Design review of a minibinder against Piroplasmida triosephosphate isomerase

The target is triosephosphate isomerase from Piroplasmida: MAAIRKRWVGGNWKCNGSFELVSTLAKAFDAFKFDGNAMDVVLFPSNLYITKAMECFDKQRFKIGVQNFSQAKCGAFTGEIAIPMLNELGLEWTLIGHSERRTLFGETDAIVAQKVNTAQQGKLCAAVCIGENLTERESGRVEAVLTTQLDAFMGMVTDWDIVVIAYEPVWAIGTGKVATCEEVREAHQMIRDYMTSKLGSVAETIRIVYGGSVNEQNCQELLHVPNMDGFLVGGKSITPGFTDIMEAAYNVK

The starting binder has 63 residues: MSLEEKFNGDKGDPEFRALWRALTDANSDYNRRQAAGDTSYTEADYQAKRAEIFAEFGVDEPQ

Here is the predicted structure of the unmutated complex.
Amino acid sequence: MAAIRKRWVGGNWKCNGSFELVSTLAKAFDAFKFDGNAMDVVLFPSNLYITKAMECFDKQRFKIGVQNFSQAKCGAFTGEIAIPMLNELGLEWTLIGHSERRTLFGETDAIVAQKVNTAQQGKLCAAVCIGENLTERESGRVEAVLTTQLDAFMGMVTDWDIVVIAYEPVWAIGTGKVATCEEVREAHQMIRDYMTSKLGSVAETIRIVYGGSVNEQNCQELLHVPNMDGFLVGGKSITPGFTDIMEAAYNVK
Amino acid sequence: MSLEEKFNGDKGDPEFRALWRALTDANSDYNRRQAAGDTSYTEADYQAKRAEIFAEFGVDEPQ
Repeated sequence: MAAIRKRWVGGNWKCNGSFELVSTLAKAFDAFKFDGNAMDVVLFPSNLYITKAMECFDKQRFKIGVQNFSQAKCGAFTGEIAIPMLNELGLEWTLIGHSERRTLFGETDAIVAQKVNTAQQGKLCAAVCIGENLTERESGRVEAVLTTQLDAFMGMVTDWDIVVIAYEPVWAIGTGKVATCEEVREAHQMIRDYMTSKLGSVAETIRIVYGGSVNEQNCQELLHVPNMDGFLVGGKSITPGFTDIMEAAYNVK
Repeated sequence: MSLEEKFNGDKGDPEFRALWRALTDANSDYNRRQAAGDTSYTEADYQAKRAEIFAEFGVDEPQ
């Protein structure tokens, strides 16, 4: 029984966007022709630019997702976006548990679990972000933290084909530190081993991507790390350099 | 004062890094308590701790 994991490359635009940016990136990214059935490339524009991105990017190669959605039901939640709205637009992907939401907006593991449950019910694919902070790494608690974060949402998942795990070493965000290949290897192995212990052979089909700092220079060596199925790219995702990252992921043996 | 007004997007600023660490520590502490079944520390307590951290650094909590 061979589980062939498709490479997955996400572009998290964060709080950036303009019609000019969408058009510029659509032209730049279009230059790299690849088989959209062989690799998933998912762009996450800020909300106001989702529909423009859906118009501008080739649907055969690029999917468009949302950075966040409301864990609350539709109704009296002014300003929020709910799953039925995303389904109507035909969006297939969301981010859940991104480190910036956990840190800046206070999202907890319980909130992440609720969002995973809602996404599962709505048949929405999710990149679920997990990662330890500096205190936890320095105190030797990386595995305990990652397994706690995984435990918080695993019971909500009925279809693992629509879940990607994104590992974000939170301690590297905003510090200029780049996680070493050995650190990434260790964390991705911990995730794979734990998932295997809980899910058996299903775990072999689950994609684990690196969501820390990645660029045109370091992506090549990172792609050779075991259990590396791709990236969730931040700042470089709104630059032409994202094309180099996509090409590296597509061509790596 | 907003994060942007105080730090001008400089994530290498030592004070920004201290704020980031304090916020991530508070979030992690809450998650650990919840995983251990500690019902004495509520979400309201966690949100109060977050507000205290933002106030300590002179920064408005993002909306």

All structures and binding outcomes described here are computed predictions, not measurements.

Round 1 tests E5→A/W20→F, and the variant is predicted to bring neither gain nor loss. Binder position 5, in a loop, makes no lasting contact with either side chain. In helix 1, W20 rests against the target's E100, T103, L104 and I173, and the smaller phenylalanine covers much the same patch, trading E100 for V170. The indole appears dispensable if another aromatic ring takes its place. The starting design remains the parent sequence.

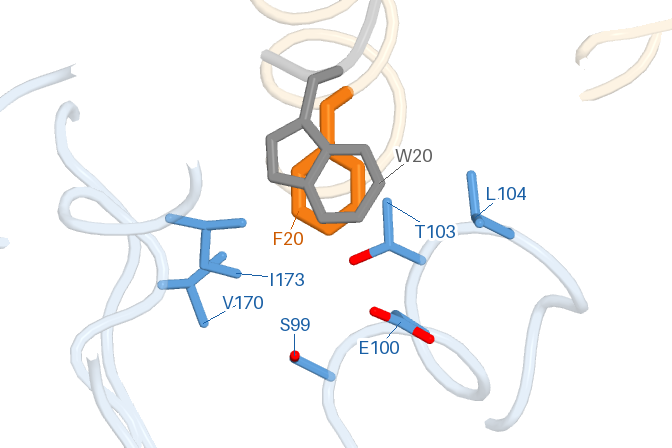
W20→F near target S99, E100, T103, L104, V170 and I173, with the old side chain in gray, the new one in orange and target residues in blue. Here and below, any dashes link polar atoms that lie close in one sampled model; some don't hold up in repeat predictions, and the text doesn't count them.

In round 2, the W20→F/T24→S form is predicted to perform better against the target than the parent sequence. F20 lies against target T103, L104 and V170. One helical turn along, T24 leaned on target T103 and N133, with a backbone hydrogen bond to N133; serine sheds the packing but still hydrogen-bonds to that residue. Since W20→F brought no gain in round 1, the serine is the likelier contributor, perhaps because losing a methyl group lets the helix settle more comfortably. Both edits enter the parent sequence.

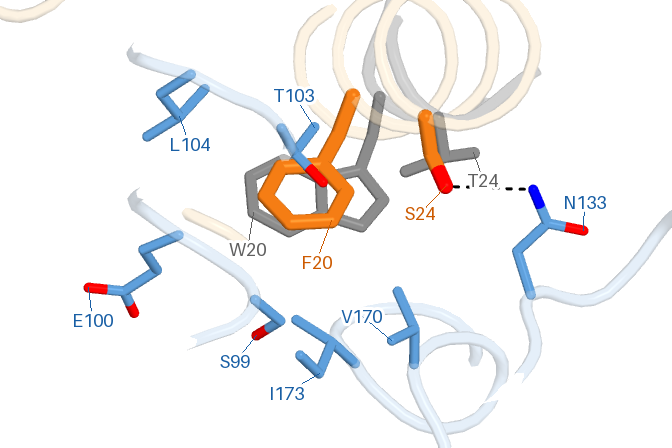
W20→F and T24→S with target E100, T103, L104, N133, V170 and I173.

With R21→K/D25→E/Y30→H/Y46→W in round 3, the predicted affinity of the binder falls sharply. In helix 1, R21 touched target L134, hydrogen-bonded to T135 and formed a salt bridge with E138, whereas lysine only grazes T135. Lengthening D25 to glutamate keeps the hydrogen bond to target T135 but forfeits the one to N133. H30, and W46 in helix 2, keep their predecessors' contacts, while binder N27 loses its bond to the backbone of target E107. The thinner polar network may explain the drop, but no single edit can be blamed, and none is kept.

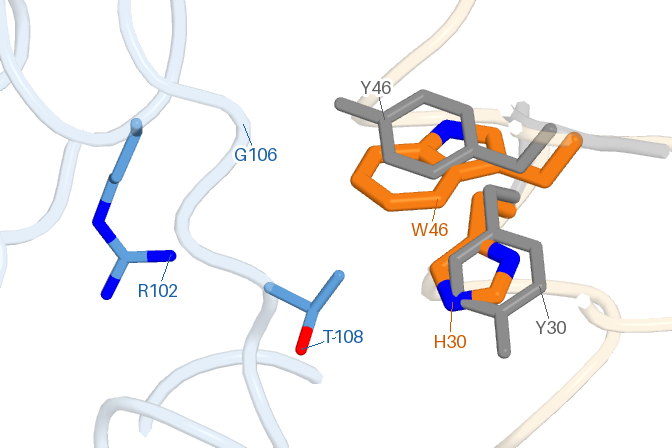
Y46→W and Y30→H beside target R102, G106 and T108.

Round 4 introduces R32→Q/Y46→D, which makes the binder bind worse in the prediction. Glutamine at 32, in helix 1, removes a positive charge from beside target R141, which should in principle help. However, binder Y46 lay against the target's loop at G106 and T108, and aspartate scarcely reaches T108. Replacing that broad ring with a short, charged group is the more plausible cost, despite a new contact between binder F20 and target I173. The parent sequence stands.

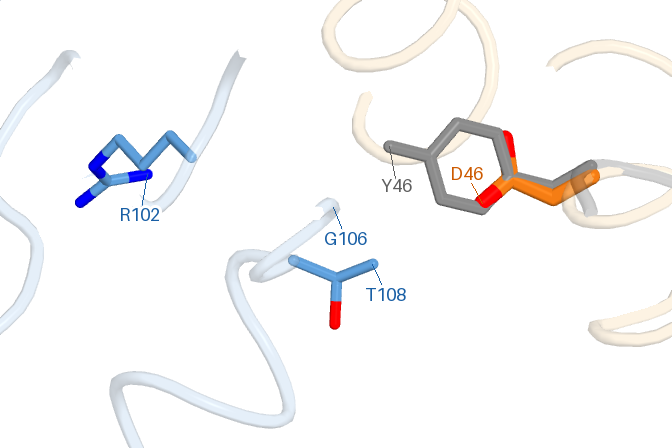
Y46→D beside target R102, G106 and T108.

The round 5 variant, S28→N/N31→R/Y46→L/R50→I, is predicted to bind far worse and is dropped. It has no reliable modelled pose, so only the parent's contacts can be described. There, binder S28 hydrogen-bonds to target N133 and E136, N31 to the backbone of D109, and R50, from helix 2, to the backbone of T103 and L104. Isoleucine's side chain cannot make such bonds, and the larger residues at 28 and 31 may not fit, but these possibilities cannot be separated from each other or from the loss of the Y46 ring.

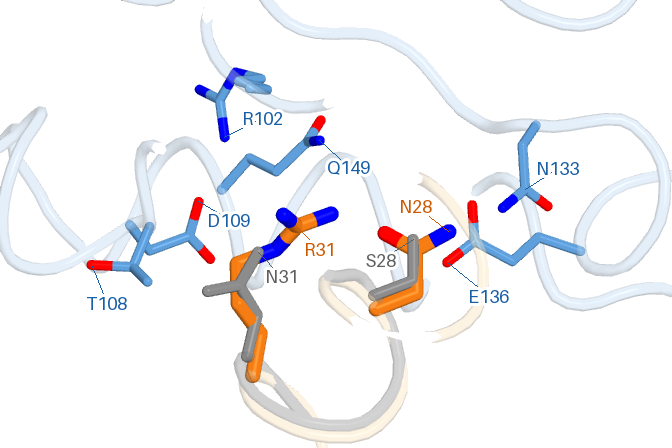
N31→R and S28→N laid onto the parent's pose, with target R102, T108, D109, N133 and E136.

In round 6, the M1→V/E61→D form is predicted to perform on a par with the parent sequence. Both positions lie in the binder's terminal loops. Residue 1 stays clear of the target, and D61 merely brushes target L104, where glutamate had no lasting contact. Little changes at the interface, and neither edit is adopted.

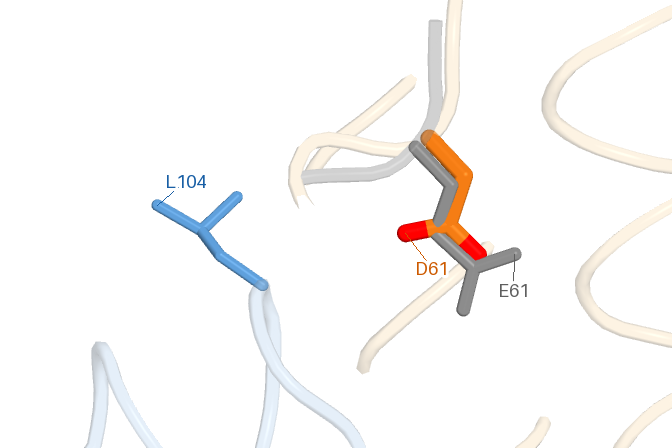
E61→D near target L104.

With E43→L/E61→D in round 7, the expected affinity stays about where it was. Position 43, in helix 2, does not engage the target as either residue, and D61 again skims target L104. Binder D25 gains packing against target T135, and binder Q63 settles against F105 and hydrogen-bonds to its backbone. These additions bring no clear benefit, so the parent sequence is unchanged.

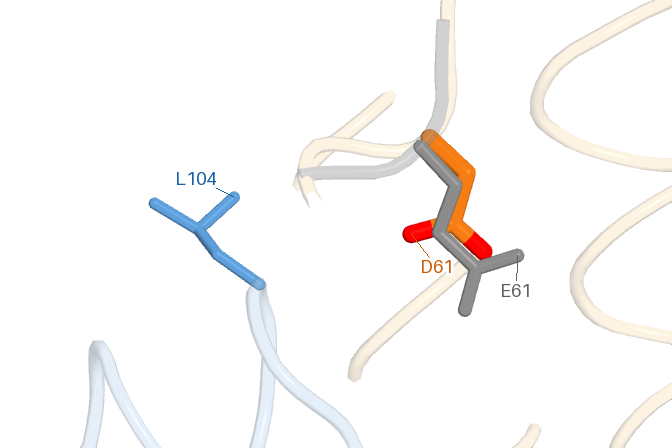
E61→D and the neighboring target residue L104.

Round 8 makes K11→Q/N31→L/R32→E/R50→M, and the binder is predicted to bind far worse, with no trustworthy pose. In the parent, the binder's loop residue K11 sits close to the like charge of target K14 but also forms a salt bridge with E100, so a neutral glutamine would give up an attraction along with a repulsion. Glutamate at 32 could complement target R141, while leucine and methionine lack the polar groups of N31 and R50. Those two positions also changed in round 5, which suggests, without proving, that their bonds to the target backbone matter. The edits are discarded.

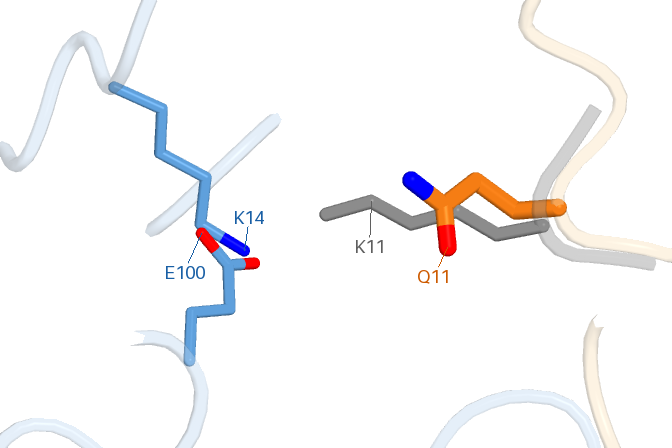
K11→Q laid onto the parent's pose, with target K14 and E100.

The R21→D/A22→D variant of round 9 shows no predicted gain or loss. Neither aspartate in helix 1 holds a contact, so R21's interactions with target L134, T135 and E138 disappear. Meanwhile, binder R17 gains hydrogen bonds to the backbone of target V170 and I173, which may compensate. R21 thus looks dispensable, and its replacement is a weaker explanation for round 3 than it first seemed. The parent sequence is retained.

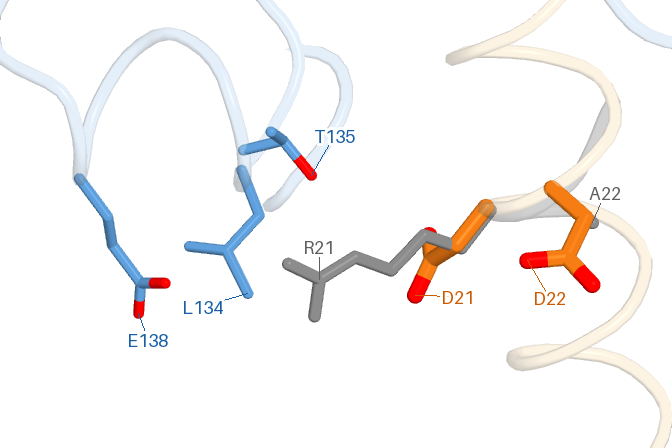
R21→D and A22→D near target L134, T135 and E138.

In round 10, the E4→Y/E5→A/K49→R/E56→R form is predicted to outperform the parent sequence. Y4, in the binder's opening loop, lightly touches target F105; positions 5, 49 and 56, the latter two in helix 2, make no lasting contact before or after. Elsewhere, binder F16 gains packing on target L104 and F20 on E100, while R17, R21 and Y46 lose packing on T175, L134 and G106, respectively. The binder becomes less negative and may sit slightly differently, but the contacts do not clearly explain the gain. All four edits are carried forward.

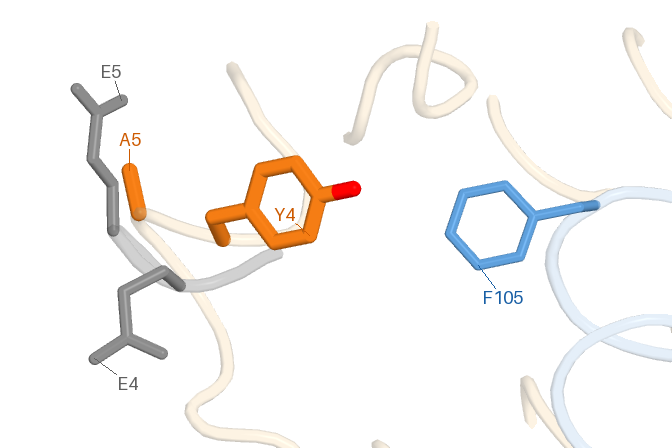
E4→Y and E5→A, with target F105.

With R21→D/E61→D in round 11, the predicted affinity rises. R21 by now only grazes target L134 and T135, and neither new aspartate makes a lasting contact. The gains are elsewhere: binder K11 lies against target I173 and G174, and binder R17 hydrogen-bonds to the backbone of V170. As in round 9, R21→D coincides with closer engagement of this target loop, suggesting an indirect effect. Both edits appeared in neutral variants of an earlier parent, so the benefit may depend on their pairing or on the background. Both join the parent sequence.

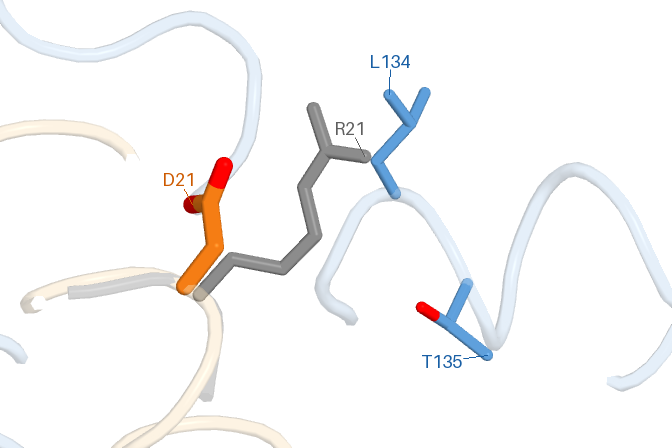
R21→D near target L134 and T135.

Round 12 applies F20→L/R50→F, which makes predicted binding far worse. Of F20's contacts with target E100, T103 and L104, leucine keeps only L104. F50 rests on target T103 and G106 but cannot reproduce arginine's hydrogen bonds to the backbone of T103 and L104. Binder Y46 gains a bond to the backbone of target G106, while R17 loses its bond to V170. Either edit could account for the drop, and neither is kept.

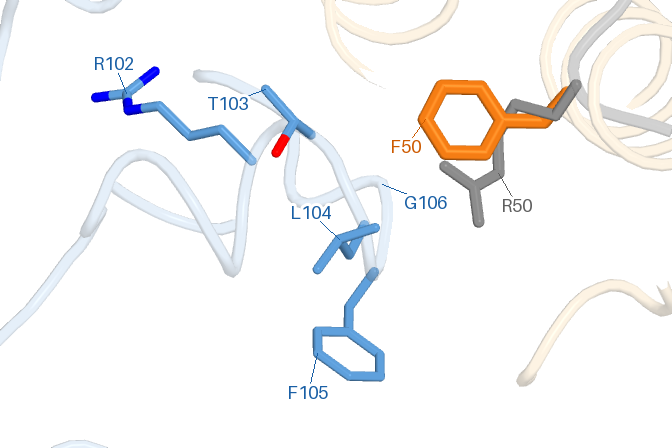
R50→F with target R102, T103, L104, F105 and G106.

Round 13's F20→L/R50→K variant is a drop, predicted to bind far worse. L20 reaches target T103 and L104 this time, but lysine loses the backbone bonds and hardly meets G106. Binder K11 and R17 also lose contacts with target I173, and F16 with L104. Keeping a positive charge at 50 does not rescue the design, perhaps because arginine's broad guanidinium group can span neighboring carbonyls at the end of the target helix. F20→L is common to this round and the previous one, however, and may carry much of the cost.

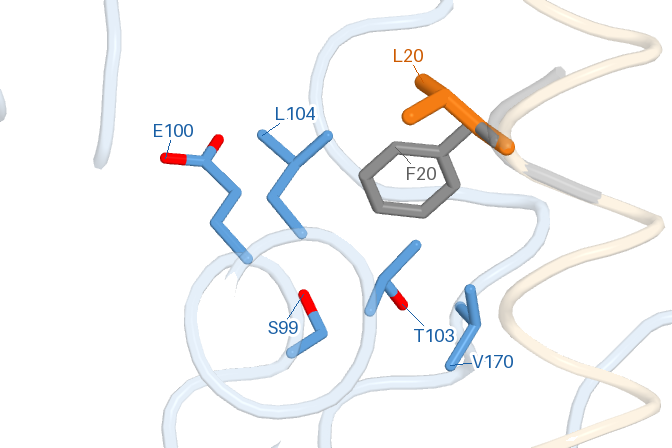
F20→L with target S99, E100, T103, L104 and V170.

In round 14, the K11→I/Y30→F/Y46→F/R50→Y form is predicted to perform worse than the parent sequence. I11 keeps contact with target G174 but loses I173 and the salt bridge to E100. Both phenylalanines still cover target T108, and F46 also reaches G106. Y50 hydrogen-bonds to the backbone of target R102 and T103. The decline is milder than in the earlier variants that replaced R50, consistent with a hydroxyl partly standing in for arginine, although the accompanying edits differ. The parent sequence stays.

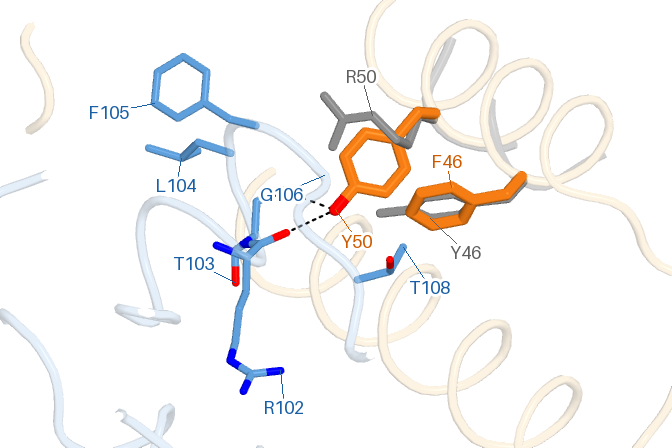
R50→Y and Y46→F with target R102, T103, L104, G106 and T108.

With R32→D/Y46→W/R50→A/F54→D in round 15, the computed affinity falls steeply. D32 turns the repulsion with target R141 into a salt bridge, and W46 covers G106 and T108. Against that, A50 loses all of arginine's contacts, and D54 puts a charge into helix 2 where phenylalanine lightly touched target L104. Binder L23, N27 and P62 also lose packing on target T103, R102 and F105. Whatever the salt bridge contributes, it seems outweighed by this loosening, and the variant is set aside.

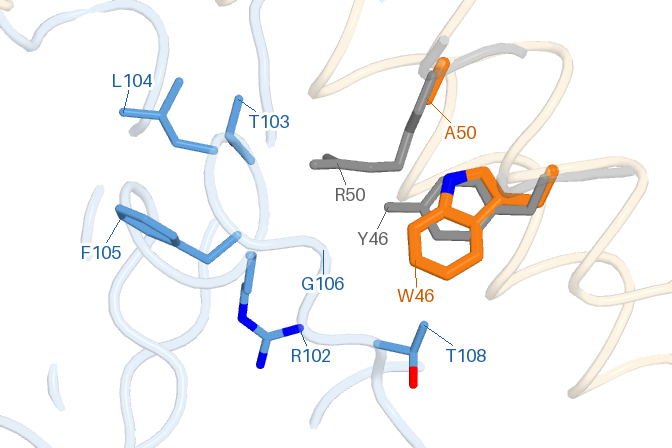
Y46→W and R50→A with target R102, T103, L104, G106 and T108.

Round 16 introduces D25→H/R50→P, leaving the binder predicted to bind far worse. Histidine only brushes target N133 and T135, to which aspartate hydrogen-bonded. Proline makes no lasting contact and may also distort helix 2. Binder K11, F16 and P62 lose packing on target I173, L104 and F105, suggesting that the disruption spreads beyond the edited sites. Neither edit is retained.

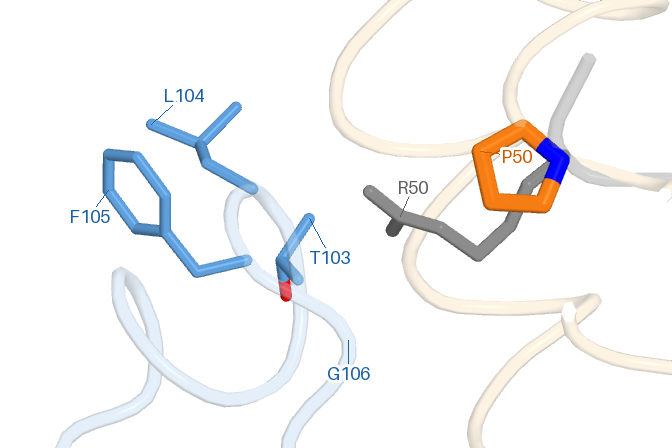
R50→P with target T103, L104, F105 and G106.

The round 17 variant, F20→H/N27→Q/P62→W/Q63→Y, is predicted to bind far worse and is dropped. No dependable pose emerges, so any explanation rests on the parent. Histidine would bring polarity to F20's contact with target T103 and L104. Glutamine may overshoot the geometry with which N27, in helix 1, bonds to the backbone of target R102 and E107. The large rings at the binder's tail could crowd target F105, where P62 and Q63 rest.

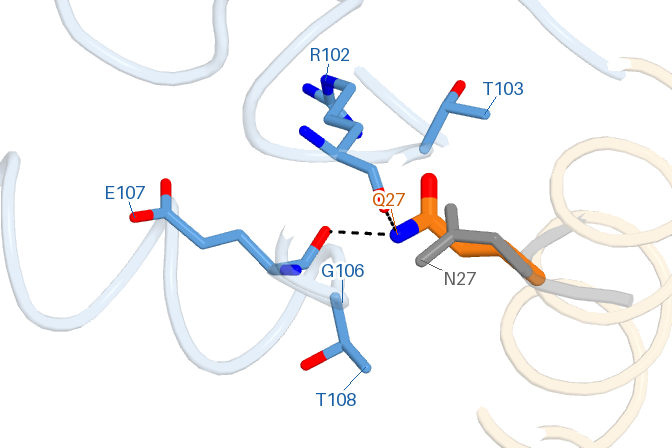
N27→Q with target R102, T103, G106, E107 and T108.

The best design is the one from round 11, carrying E4→Y/E5→A/W20→F/R21→D/T24→S/K49→R/E56→R/E61→D. It has a confidently modelled interface and is predicted to bind far better than the starting design: MSLYAKFNGDKGDPEFRALFDALSDANSDYNRRQAAGDTSYTEADYQARRAEIFARFGVDDPQ

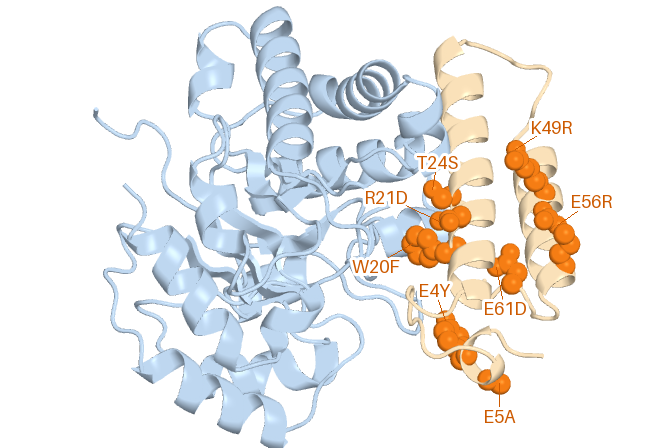
The whole final complex, with the target in pale blue, the binder in pale orange and the side chains that differ from the start as orange spheres.

For this target, the predictions favor a binder that combines nonpolar packing on T103, L104 and F105 with hydrogen bonds to the surrounding backbone. The packing comes from phenylalanine at binder position 20, supported by F16, L23, P62 and Q63. The backbone bonds come from R50 to target T103 and L104, N27 to R102 and E107, and N31 to D109. Short polar residues at binder positions 24, 25 and 28 suit target N133, T135 and E136, and aromatic rings at 30 and 46 cover T108. Binder K11 and R17 engage the target loop from V170 to T175, with K11 also pairing with E100, while position 21 needs no direct contact.

The predictions argue most consistently against replacing R50, although it was never changed alone. They also disfavor variants with leucine or histidine at 20, larger residues at 25, 27, 28 or 31, or aspartate at 46 or 54, again always alongside other edits. Relieving the repulsion between binder R32 and target R141 remains an open question, since every variant that did so also removed a residue contacting the target elsewhere.